# Shaping a nanobody against a rotifer proteinase inhibitor

The target is a proteinase inhibitor from Bdelloidea, the bdelloid rotifers, and may be one domain of a larger protein. The site spans a helix, an exposed strand edge and neighbouring loops.

Target sequence: MPTSTTKTCWPELVGKTGDEAVQLIKEESGLSKVHVCGPGSRTTRDIDDERVRVYVDENNQVTTEPSVG

Starting nanobody: QVQLVESGGGSVQAGGSLRLSCAASGVTRPIFSMGWFRQAPGKQREFVAAINVDSGSTYYADSVKGRFTITRDNAKNTMYLQMDSLKPEDTAVYYCNALIWNEYYEGDLYWGQGTQVTVSS

This is the structural model for those sequences.
């Protein structure tokens, strides 16, 4: 399990594959709502403190630092 | 439902080769990416390789570059990992994974059950 300090963003994952990013985020955070969002994704405007969206380009590379929300 | 089934694992001496396969079944939506992770006893699961289905772009962990080659059969939902110049450090359970698009254009990560690869010196 992660330490007492809760990590909410993963800048180190920009440029990694979506597979790598989802796996690492689930492992470090323990969250289950971790999804890849591709070009053309429709995302809700709500805030969910148990969710991480991983935005990737068409080549499966993470484009935006993943964060809880 | 979606099932990923690995095959091709086994025991080999250092310097040898193995070819892993991963067959996806029960897939009703497009696959975005397929890949491999591995986990040695007492270690965290680590990325090995991935292939983007549409572009064919491949990605490798530094520890396997030049030794492992990931490929995919376009006509089948089957992926392969050719592992050459195997080292004892490659000993692990190898897991196939896939990112598959749902109806909301979100990629969900699916896993196989794993296949053991053992490399003896």

Numbering runs sequentially along each chain, without an antibody numbering scheme. Residues belong to the nanobody unless labelled as the target's. Every structure and outcome here is a computed prediction, untested by experiment.

At the start, CDR1 and CDR2 meet the target's V56–Q61 stretch, CDR3 follows the strand around target V36, and framework aromatics rest on the helix.

## CDR1 and its neighbours

The first trial, G35N, brings a large predicted loss. G35 in CDR1 has no steady target contact, yet with asparagine the nanobody finds no reliable placement. Glycine may be needed where there is little room for a side chain.

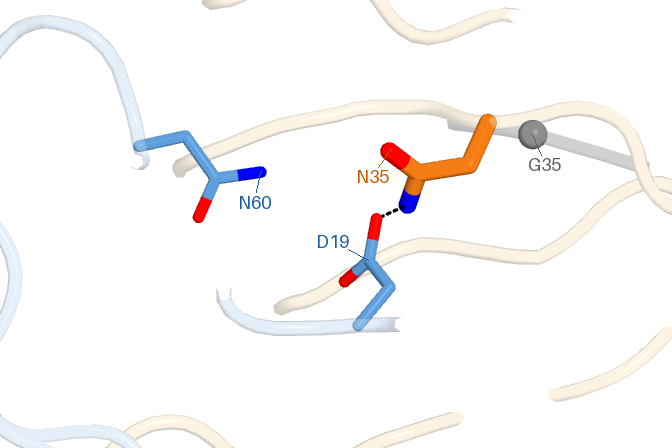
G35N near target D19 and N60, with the old side chain gray, the new one orange and target residues blue. In every panel, a dashed line is a polar contact in that particular model; the text goes by what most predictions agree on, which may be fewer bonds.

With F32L and S55R together, the modelled interaction gets much weaker. F32 in CDR1 had rested against target V56 and N60, while S55 in CDR2 hydrogen-bonded to target N59. No dependable complex emerges, and either the smaller leucine or the bulkier arginine could be responsible.

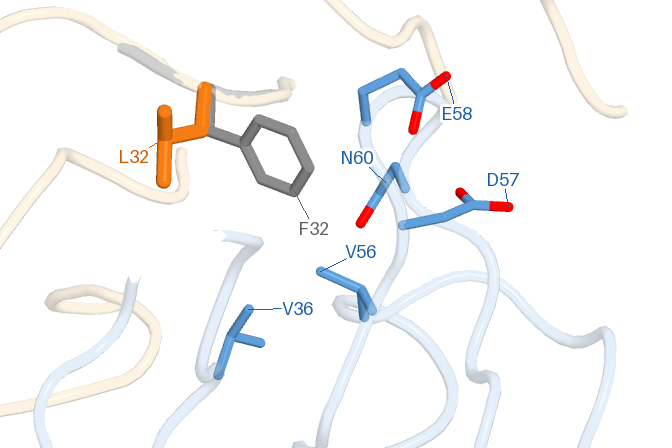
F32L, laid onto the earlier design's pose, with target V36, V56, D57, E58 and N60.

## The loop contacts and the strand edge

Combining Y59R, Y105G and G107A yields a predicted gain. In CDR2, Y59 lay against target T17 and Q61 and hydrogen-bonded to the backbone of target N59. Arginine keeps the T17 contact and bonds to the backbone of target G15, a natural partner for a long hydrogen-bond donor.

In CDR3, G105 gives up tyrosine's backbone bond to target S41. A107 keeps the backbone pairing with target V36 and adds nonpolar contact there, although W101 loses touch with that valine. No swap can be credited alone, and all three enter the best design so far.

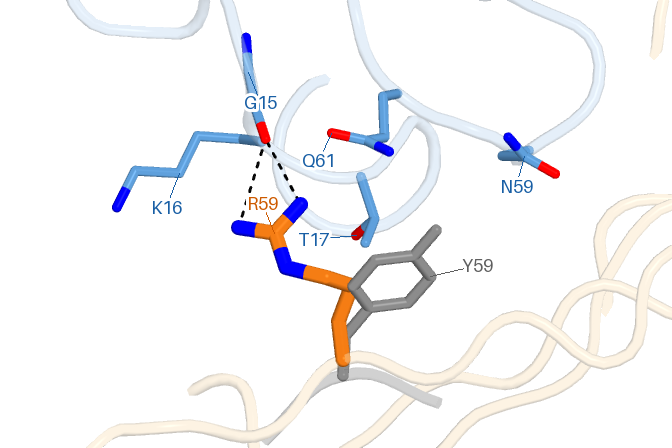
Y59R with target G15, K16, T17, N59 and Q61.

On this new background, G35N again makes the modelled interaction far weaker. Asparagine gains no steady contact, while N52 and S55 lose target N59 and framework F37 loses target Q23. The added side chain may shift the surrounding interface.

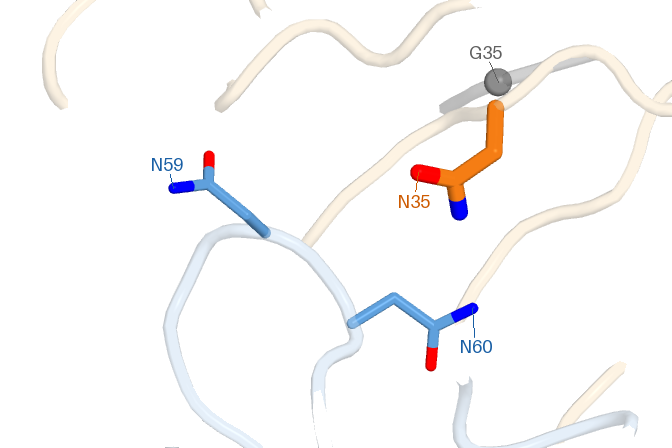
G35N, with the old binder laid onto the new pose, near target N59 and N60.

## The centre and its CDR2 flank

L99A causes a large predicted loss. L99 in CDR3 bridges target G18 and D19 on the helix and V36 on the strand. Alanine leaves the binding arrangement uncertain, probably because a methyl group cannot fill that space.

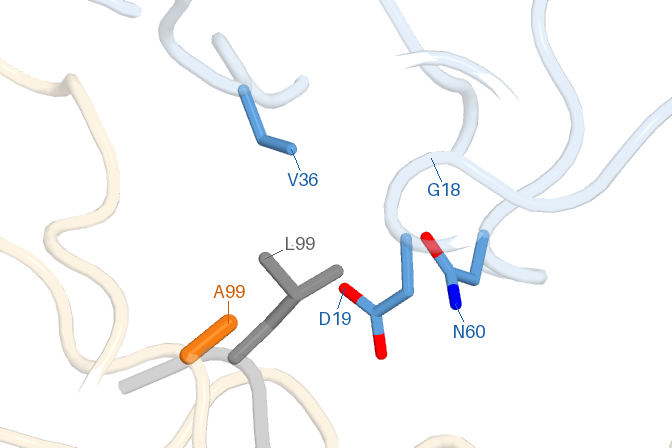
L99A with target G18, D19, V36 and N60.

The modelled interaction gets weaker with N52R in CDR2. Arginine keeps asparagine's bond to the backbone of target E58, but lies against E58 instead of target N59. Hydrogen bonds from S33 to target N60 and S55 to target N59 disappear. Pairing with an acidic neighbour looks attractive, but the longer side chain may disturb this polar network.

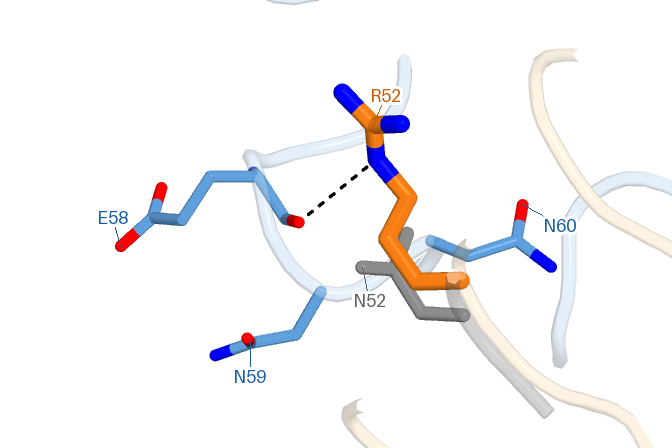
N52R with target E58, N59 and N60.

Pairing L99F with G105N gives a steep predicted loss. Leucine had fitted between helix and strand, and G105 only grazed target S41; now no trustworthy pose appears. A rigid ring may crowd the centre, though the asparagine could also contribute.

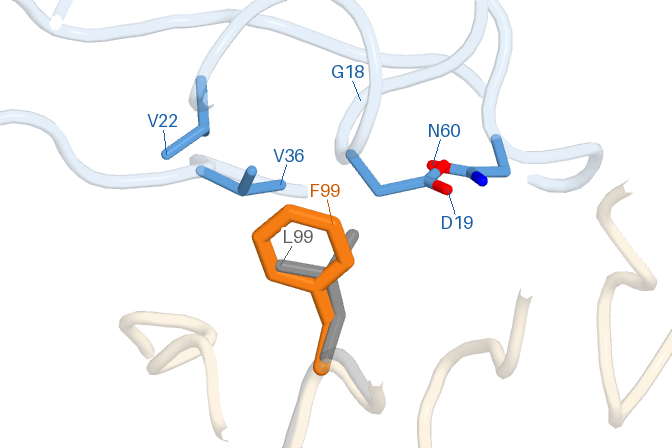
L99F, laid onto the earlier design's pose, with target G18, D19, V22, V36 and N60.

## CDR1 and the polar rim

F32R weakens the modelled interaction sharply. The ring that covered target V56 and N60 becomes a flexible, charged chain, and the nanobody has no clear placement. This spot appears to favor a nonpolar face despite the acidic residues nearby.

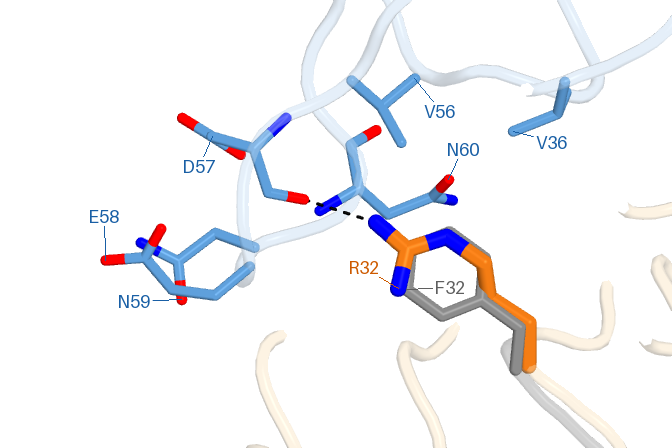
F32R with target V36, V56, D57, E58, N59 and N60.

R29F, also in CDR1, produces a predicted gain and is carried forward. Neither side chain touches the target steadily, and N97 loses a hydrogen bond to target D19. The contacts do not explain this result.

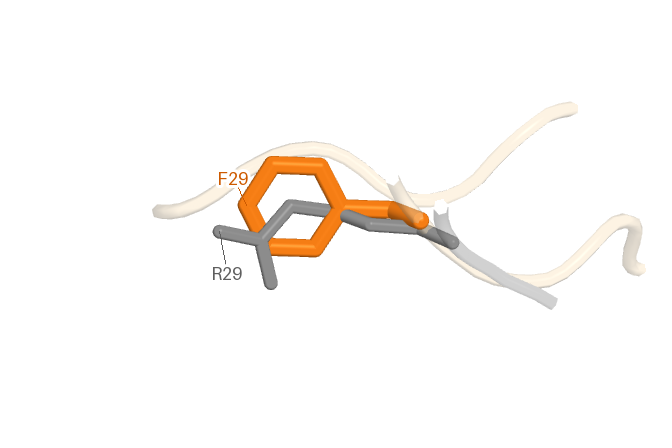
R29F, with no target residue close enough to be drawn.

With N52Q and D108Y, the modelled interaction gets stronger. Q52 gives up the backbone bond to target E58 but lies along target E58, N59 and N60. In CDR3, Y108 replaces aspartate's hydrogen bond to target H35 with packing, which suits two aromatic rings. E106 loses its contact with target C37 and its salt bridge to target R53. Broader surface contact may outweigh these losses, but the swaps' shares cannot be separated. Both join the best design so far.

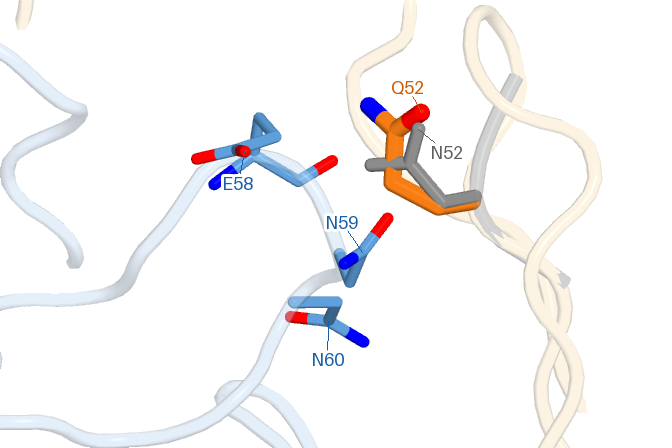
N52Q with target E58, N59 and N60.

## Across the helix and loops

L99I results in a predicted loss. Isoleucine touches the same target G18, D19 and V36, and N97 regains its bond to target D19, but R59 loses a hydrogen bond it has been making to target Q61. Since the two side chains are equal in size, the position of the branch probably matters.

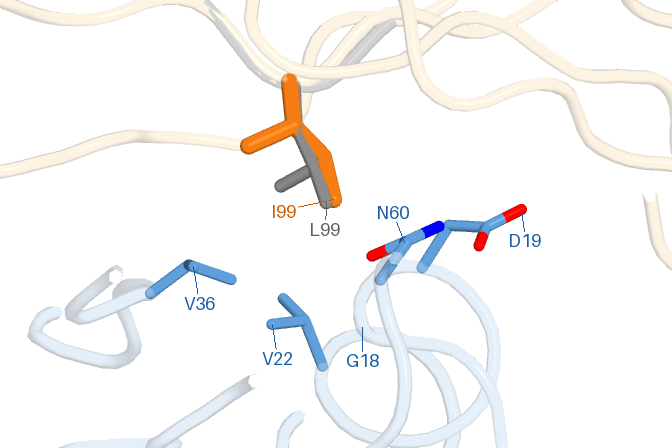
L99I with target G18, D19, V22, V36 and N60.

Together, S55M, R59Y and G105Q make the modelled interaction much weaker. Methionine trades serine's hydrogen bond to target N59 for contact with target E58. Tyrosine recovers its original contacts but lacks arginine's bonds to target G15 and Q61. Q105, like glycine, only brushes the target. New bonds from S33 and Q52 do not compensate, suggesting that the lost CDR2 bonds matter more.

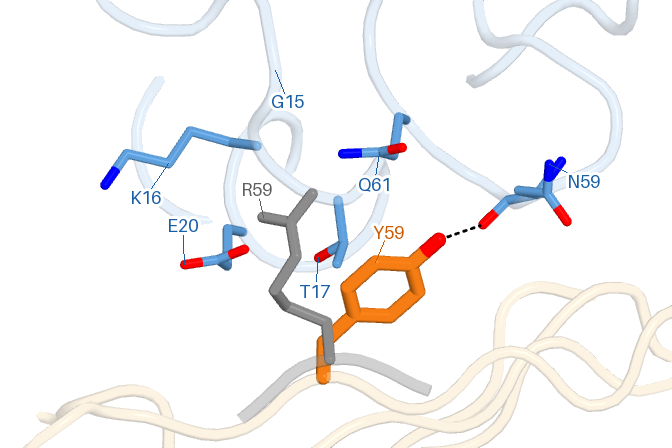
R59Y with target G15, K16, T17, E20, N59 and Q61.

A large predicted loss follows R59L, W101Y and E106R. Leucine cannot supply arginine's bonds to target G15 and Q61. In CDR3, the ring that lay on target G38 shrinks, and the charge beside target H35 reverses. Without a credible pose, these effects cannot be told apart.

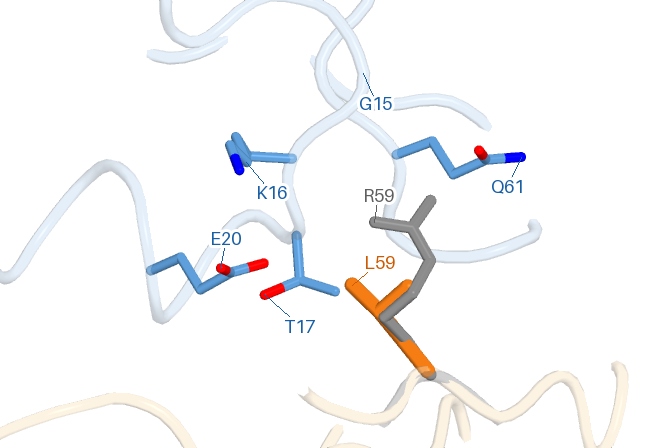
R59L, laid onto the earlier design's pose, with target G15, K16, T17, E20 and Q61.

S55D, R59I and Y108D leave the modelled interaction far weaker, with no settled arrangement. Isoleucine removes the donor for target G15 and Q61, and D108 removes the ring on target H35. D55 replaces the serine bonded to target N59, bringing negative charge near an already acidic loop. Any of these could contribute.

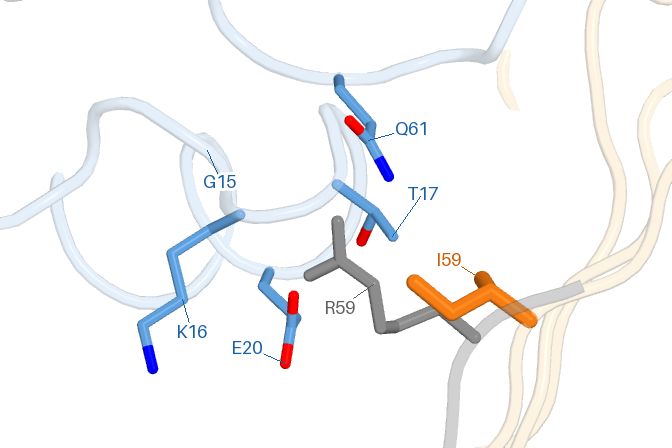
R59I with target G15, K16, T17, E20 and Q61.

## Packing along the strand and its surroundings

The combination of F32Y, Y108V and L109H brings a heavy predicted loss and no convincing complex. It adds a hydroxyl to the ring on target V56 and N60 and takes the ring off target H35. It also puts a polar residue in CDR3 where L109 covered target D19, V22 and Q23. Disrupted nonpolar packing is plausible, though no single swap is isolated.

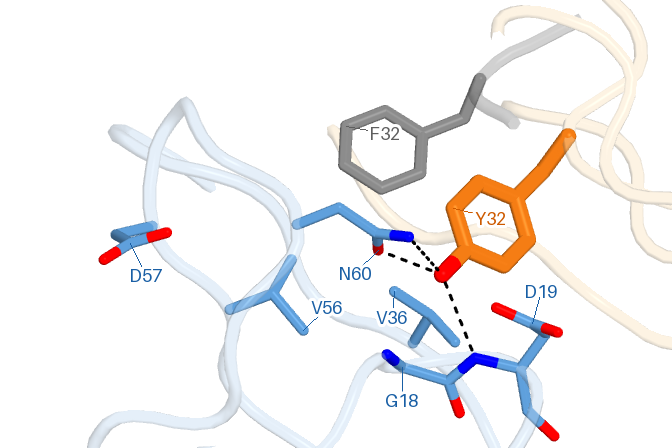
F32Y with target G18, D19, V36, V56, D57 and N60.

Under S57R and Y108D, the modelled interaction gets markedly weaker. R57 in CDR2 touches target N59 as serine did, while D108 scarcely reaches target H35. S33 and Q52 gain hydrogen bonds, but S55 and R59 lose theirs to target N59 and Q61. Crowding in CDR2, loss of the ring, or both may be responsible.

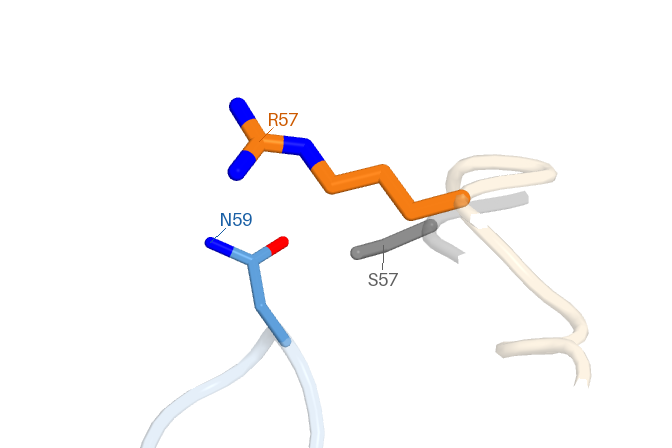
S57R with target N59.

A107T leads to a large predicted loss. Alanine had combined backbone pairing and close packing with target V36, whereas threonine yields no reliable pose. Since glycine and alanine both support the pairing, a branched side chain may be too bulky here.

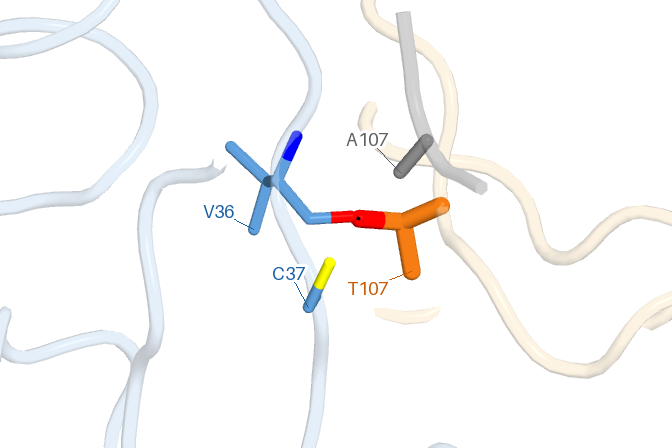
A107T with target V36 and C37.

## What this target wants

The best design overall carries R29F, N52Q, Y59R, Y105G, G107A and D108Y. Its modelled interaction is much stronger than the starting nanobody's, and its interface is predicted with confidence.

Final nanobody: QVQLVESGGGSVQAGGSLRLSCAASGVTFPIFSMGWFRQAPGKQREFVAAIQVDSGSTRYADSVKGRFTITRDNAKNTMYLQMDSLKPEDTAVYYCNALIWNEYGEAYLYWGQGTQVTVSS

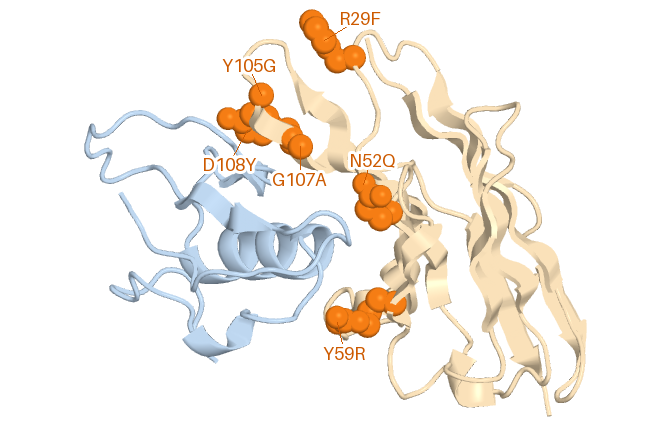
The final complex, with the target pale blue, the binder pale orange and side chains that differ from the start as orange spheres.

The predictions favor a closely fitted nonpolar centre: leucine at 99 between the target's helix and strand, phenylalanine at 32 on target V56 and N60, and a small residue at 107 pairing with target V36. F37, F47, L109 and W111 cover the helix, and W101 rests on target G38, though none was tested alone.

Around that centre, the favored design has neutral polar residues at 52, 55 and 57 along the target's E58–N60 loop, arginine at 59 reaching target G15 and Q61, and an aromatic ring at 108 on target H35. Support for these choices comes mostly from combined swaps, and the predicted benefit of F29 remains unexplained.

The predictions argue against asparagine at 35, threonine at 107, reshaping L99, and placing arginine at 32 or 52 simply because the nearby target surface is acidic.